Interviewer: The target is a Peptidase S24/S26A/S26B/S26C domain-containing protein from Synechococcales, possibly just one domain of it: MPEALPSHAPRTGAAIDLQRLLIPDPARTVLLRVGGDSMVGAGIHHGDLVVVERHPTPRDGQLVVARLADGFTLKRLRRQDQRWLLVAAHPAYPTLALGEGELWGVVTHAIRSFSP

The starting design is a 94-residue minibinder: SREERERERGRKVTVIVVVNQLTERELATLERRTRGMIERNGFRYSFVGGDYLVIEAPRASRAFFDVLDRTFEIRREILREQERERERERERER

Here is the predicted structure of the unmutated complex.
């Protein structure tokens, strides 16, 4: 059996508050369970929980949830010239233009549970 | 491809909303104001330990995200009323 990892006190002397660390603004945050595999190249897998902040200021390279005409999608946001593109991290998925879609939220964390 | 076929299957979607900033009375208000909307769309919900509202839907449809947006708006309204009540109490104490 593997031994438990050593525990370490935080260097600042304060206990780690995981909710505060991961969800600093709960009023604007949801957790979504990931469906599909379009972002495996970014380390986000089917079944993961992603922490999503609503009402983002868009920046190139962010992972986002976008609302399109027929649903939502999880993609990397890329700036190209004066437009936004939605890029998958999996070769089977095409790059999409954001177009008239909405940036619904920005993914700040992914959380994966490994069952014993 | 196999990946395309899996995408074509509907996938249940689960969202978790953090609600631990609300009192028990405010959670009851949130539930009362959101239940009909959630259930009319064929979605399910549960409250977990006063900390989380979990909403499940058969697909991540436009309707699902509209329900989420409206749920957030209602929670915001409840929190704004909470702040107004605190202000009224402070004024009565003066």
């Amino acid at each position: 059996m593997p031994e438990a990892l050593p525990s370490h006190a935080p260097r600042t002397g304060a206990a780690i508050d995981l909710q505060r660390l991961l969800i600093p603004d709960p009023a604007r945050t949801v957790l979504l369970r990931v469906g599909g595999d379009s972002m495996v190249g970014a380390g986000i897998h089917h079944g993961d929980l992603v922490v999503v902040e609503r009402h983002p200021t868009p920046r190139d390279g962010q992972l986002v949830v976008a609302r399109l005409a027929d649903g939502f999608t999880l993609k990397r946001l890329r700036r190209q010239d004066q437009r936004w593109l939605l890029v998958a991290a999996h070769p089977a998925y095409p790059t999409l233009a954001l177009g008239e879609g909405e940036l619904w939220g920005v993914v700040t964390h992914a959380i994966r549970s490994f069952s014993p | 491809s196999r990946e395309e076929r899996e995408r074509e299957r509907g996938r249940k979607v689960t969202v978790i909303v953090v609600v631990n900033q609300l009192t028990e009375r405010e959670l009851a208000t949130l539930e009362r104001r959101t239940r009909g909307m959630i259930e009319r769309n064929g979605f399910r919900y549960s409250f977990v330990g006063g900390d989380y509202l979990v909403i499940e839907a058969p697909r991540a449809s436009r309707a699902f995200f509209d329900v989420l947006d409206r749920t957030f708006e209602i929670r915001r309204e409840i929190l704004r009323e909470q702040e107004r009540e605190r202000e009224r109490e402070r004024e009565r104490e003066r």

Where do they meet?

Designer: Every structure and binding effect here is computed, not measured. The binder's first strand pairs with the target's backbone at Leu31 and Arg33. Its third helix covers a hydrophobic target patch that includes Val30, Phe72 and Trp104, bordered by Arg54 and Arg67.

Interviewer: The first round is F72L, in the binder's third helix. What happens?

Designer: It is predicted to strengthen binding. Phenylalanine lies against the target's Arg28, Thr29, Val30 and Arg54, whereas leucine keeps Val30 and reaches Trp104. The smaller side chain may fit the hydrophobic patch better. This becomes the working design, the basis for further mutations.

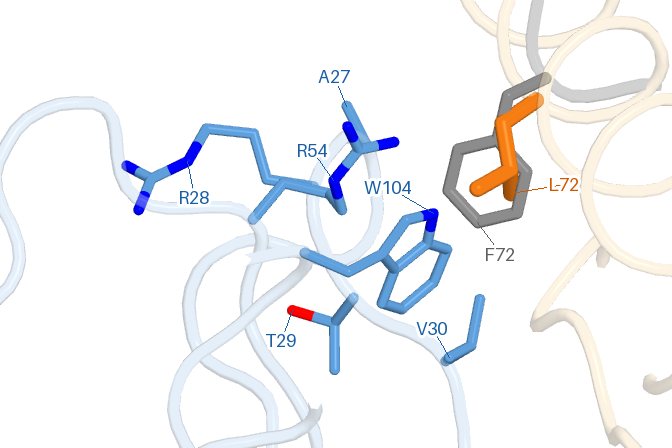
F72L, with the old side chain gray, the new one orange, and target residues including Val30 and Trp104 blue. Only one of the repeated predictions is pictured each time, with dashes for its possible hydrogen bonds; the discussion ignores those that don't recur across predictions.

Interviewer: What about I16G, in the first strand?

Designer: That is predicted to be damaging, so Ile16 stays. Glycine preserves the backbone hydrogen bond to target Leu31 but loses the packing against target Leu49. Its flexibility may also loosen the strand.

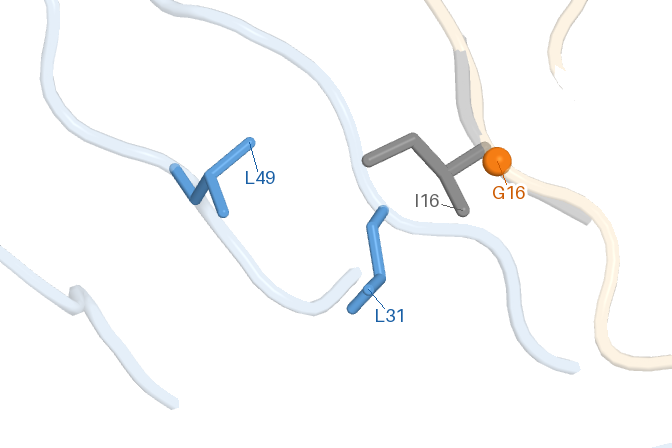
I16G beside target Leu31 and Leu49.

Interviewer: And R62P, in a binder loop?

Designer: Predicted binding hardly changes, and Arg62 stays. Arginine only grazes target Ala69, and proline only grazes target Arg67 and Ala69, so there seems little to gain or lose.

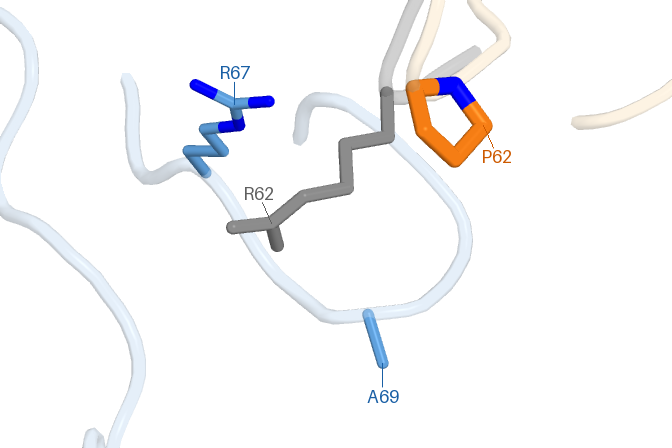
R62P near target Arg67 and Ala69.

Interviewer: How does L68W fare in the third helix?

Designer: It is predicted to be tolerated, without benefit. Leucine rests on target Trp104, and tryptophan adds the target's Val30, Leu32, Val65 and Phe72. Meanwhile, binder Asp69 loses its salt bridge to target Arg67. Broader contact need not make a better design, and Leu68 remains.

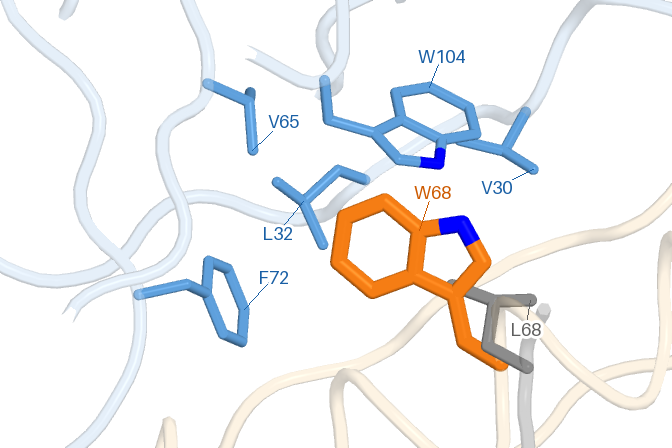
L68W among target Val30, Leu32, Val65, Phe72 and Trp104.

Interviewer: What does D69I do, next door?

Designer: It is predicted to weaken binding greatly. Aspartate forms salt bridges with the target's Arg54 and Arg67 and a hydrogen bond to its Trp104. Isoleucine retains only packing against that tryptophan. This edge of the patch appears to need a partner for its charged and polar groups, so Asp69 stays.

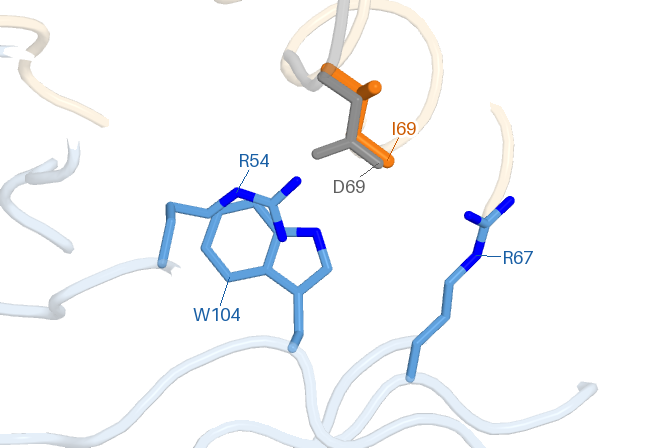
D69I with target Arg54, Arg67 and Trp104.

Interviewer: Suppose the first helix and a loop change together, as E8W+A60L?

Designer: The pair is predicted to be damaging and is dropped. Both original residues make only glancing contact. Tryptophan settles against the target's Val34, Val65 and Phe72, and leucine also meets that phenylalanine. But the binder shifts, losing contacts that include its Arg5 salt bridge to target Asp70. The added bulk may force a poorer placement, though neither mutation can be blamed alone.

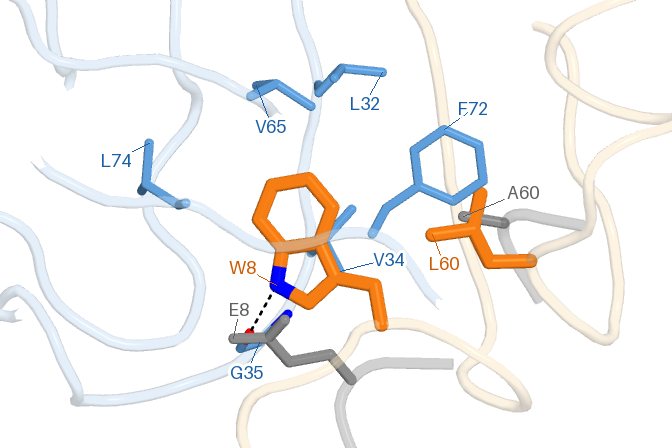
E8W+A60L, with the old binder laid onto the new pose, near target Val34, Gly35, Val65 and Phe72.

Interviewer: And V15A+F65P, in the first strand and third helix?

Designer: Together they are predicted to be advantageous, and both enter the working design. Alanine gives up most of valine's contact with target Val30 and Leu32. Proline keeps target Phe72 and trades target Trp104 for Arg67. Elsewhere, binder Glu8 gains a hydrogen bond to target Tyr93, while binder Asp69 loses its bridge to Arg67. Proline can suit the beginning of a helix, but the contacts give no clear explanation, and the credit cannot be divided.

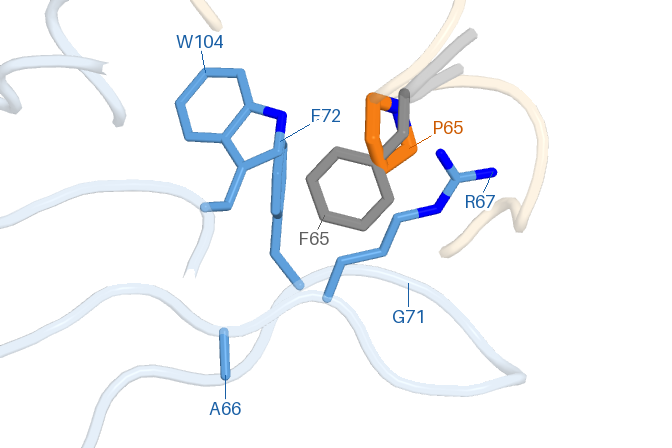
F65P beside target Arg67, Phe72 and Trp104.

Interviewer: What comes of V17I, in the first strand?

Designer: The prediction is essentially unchanged. The longer isoleucine rests against target Val30, which valine only brushes, but that extra contact seems to matter little. Val17 stays.

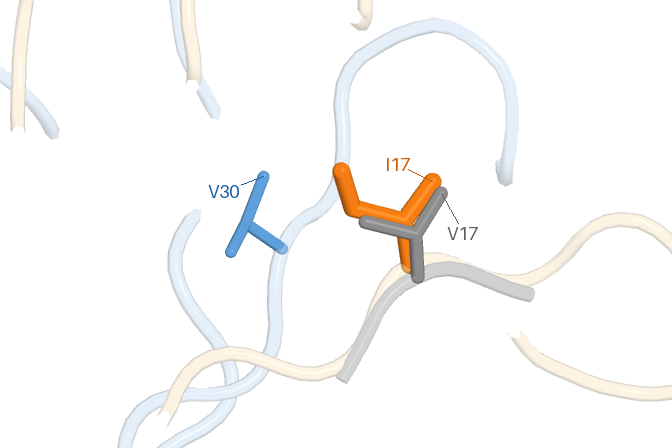
V17I next to target Val30.

Interviewer: How about the loop mutation N20L?

Designer: Binding is predicted to weaken sharply, so Asn20 is retained. Asparagine hydrogen-bonds to target Gln19, while leucine finds no lasting partner. A hydrophobic side chain probably suits this polar spot poorly.

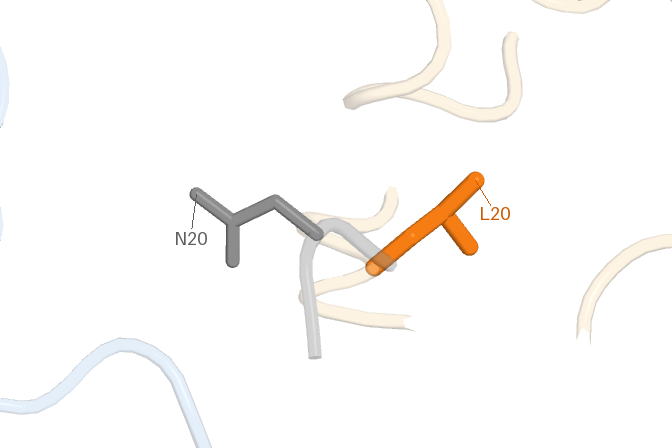
N20L, with the old binder laid onto the new pose and no target residue close enough to draw.

Interviewer: What does a round with Q21L+E39L show?

Designer: The combination is predicted to be neutral and is not carried forward. In the binder's loop, Leu21 sits more closely on target Pro26 than glutamine does. Position 39, in its second helix, has no persistent target contact either way. Binder Glu8 loses its contacts with target Gly36 and Tyr93, possibly offsetting any gain.

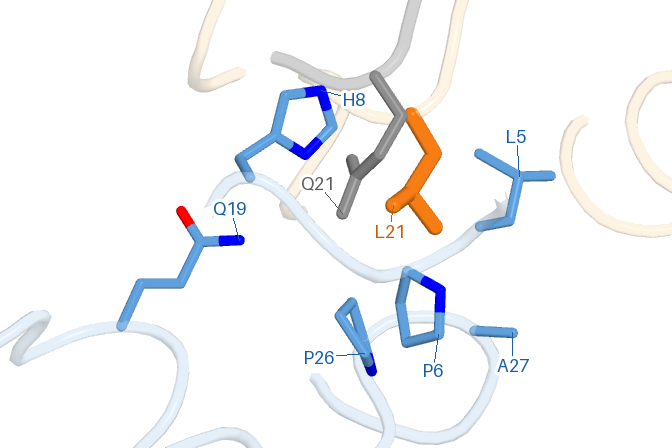
Q21L with target residues including Gln19, Pro26 and Ala27.

Interviewer: And R5I, in the first helix?

Designer: It is predicted to be tolerated, but no better, so Arg5 remains. Isoleucine lies against target Tyr93 and Pro94, which arginine only skims, while binder Glu8 loses its hydrogen bond to that tyrosine. The exchange may be roughly even.

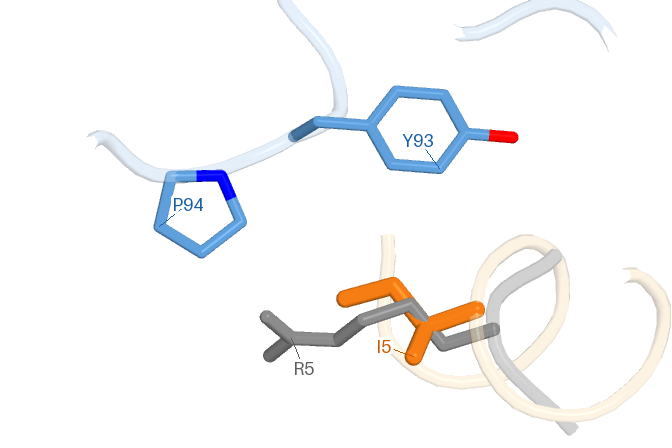
R5I beside target Tyr93 and Pro94.

Interviewer: What about R75F, farther along the third helix?

Designer: This mutation is predicted to strengthen binding, and it joins the working design. Arginine scarcely reaches the target's Pro26 and Ala27, whereas phenylalanine packs against both. Binder Leu72 also gains contact with target Ala27, Arg28 and Val30. A hydrophobic side chain plausibly seats the helix better on this nonpolar stretch of loop.

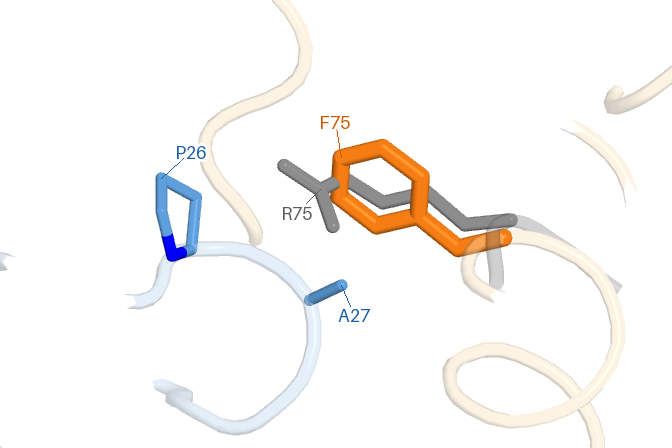
R75F with target Pro26 and Ala27.

Interviewer: How does V18Q+L72V compare?

Designer: It is predicted to be severely damaging, and neither mutation is kept. In the first strand, glutamine makes fuller contact than valine with target Gln19, Ile23 and Pro26. In the third helix, valine loses most of leucine's packing on target Ala27, Arg28 and Val30. The backbone hydrogen bond between binder Ser61 and target Asp70 also goes. Valine's shorter reach and weaker preference for helices could be responsible, but so could the glutamine.

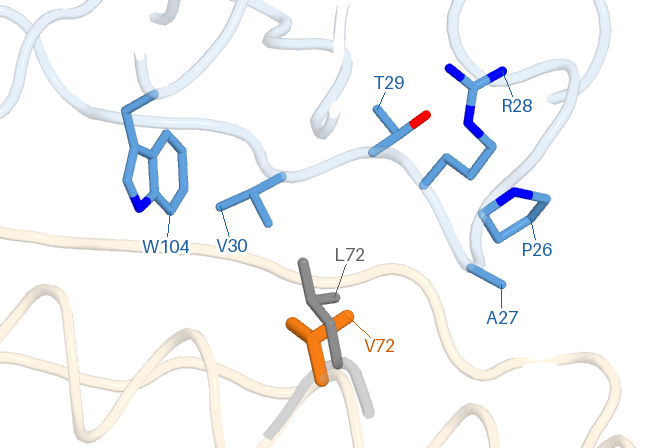
L72V near target residues including Ala27, Arg28 and Val30.

Interviewer: Back at binder position 20, what does N20Q do?

Designer: Glutamine is predicted to be tolerated, with no advantage over Asn20, which stays. It makes only slight contact with target Gln19, without the hydrogen bond. Losing that bond therefore cannot by itself explain the leucine result. Keeping a polar amide in this loop may matter more.

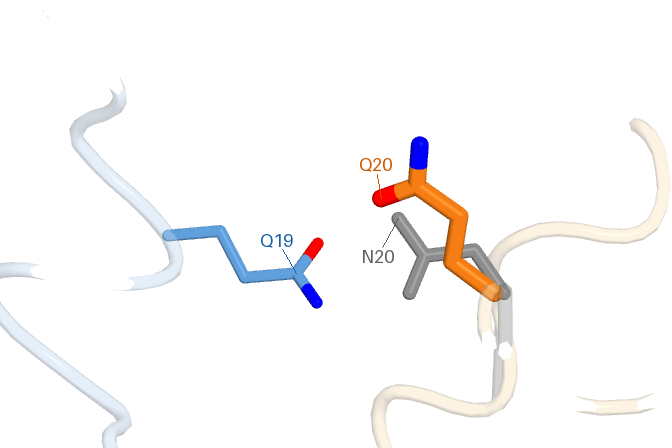
N20Q beside target Gln19.

Interviewer: And R11Q, in the loop before the first strand?

Designer: Predicted binding stays about level. Arginine leans on target His46, while glutamine only brushes the target's Gly35, Gly36 and His46. That packing appears dispensable, though the working design keeps Arg11.

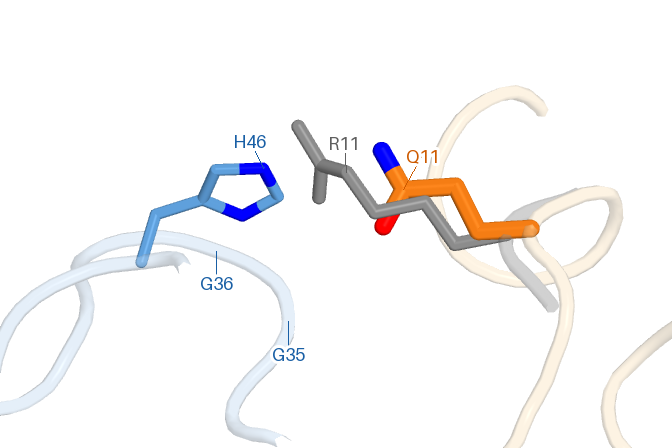
R11Q near target Gly35, Gly36 and His46.

Interviewer: What happens with F75L?

Designer: Little change in binding is predicted, and Phe75 stays. Leucine keeps the packing on target Ala27 but not Pro26, which binder Val18 now contacts. This suggests that hydrophobic character matters more here than an aromatic ring.

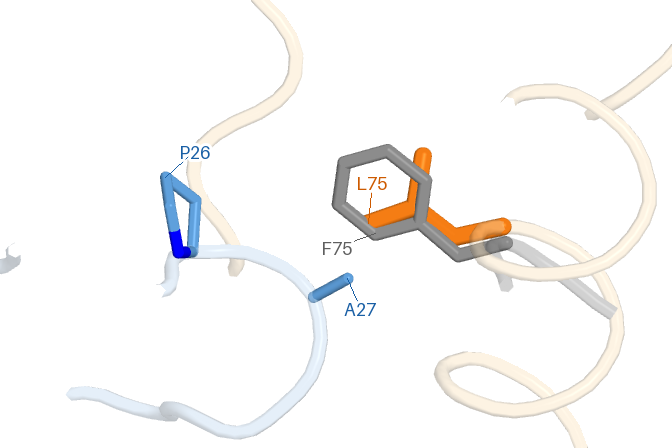
F75L with target Pro26 and Ala27.

Interviewer: Which design ranks highest overall?

Designer: The one carrying V15A+F65P+F72L+R75F, predicted to bind far better than the start, with a confidently modelled interface: SREERERERGRKVTAIVVVNQLTERELATLERRTRGMIERNGFRYSFVGGDYLVIEAPRASRAFPDVLDRTLEIFREILREQERERERERERER

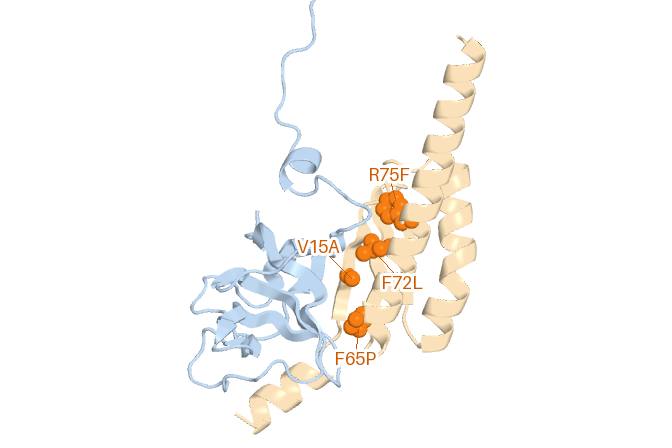
The whole final complex, with the target pale blue, the binder pale orange, and side chains that differ from the start as orange spheres.

Interviewer: So what does this target want from a binder?

Designer: The predictions favor a paired strand and a well-fitted helix. In the strand, binder Thr14 and Ile16 hydrogen-bond to the backbone of target Arg33 and Leu31, with isoleucine preferred over glycine. In the following loop, position 20 favors a polar amide.

Along the binder's helix, Leu68 covers the hydrophobic patch, and tryptophan adds no benefit. Position 72 favors leucine over phenylalanine, and position 75 favors phenylalanine or leucine against the target's loop around Ala27. Binder Asp69 supplies the polar partner for target Arg54 and Trp104. The binder's Pro65 and Ala15 are supported only as a pair.

The predictions argue against hydrophobic replacements for Asn20 or Asp69, glycine at position 16, and the combinations E8W+A60L and V18Q+L72V. Extra contact alone often brings nothing, so they favor matching each side chain's size and polarity to the surface it faces.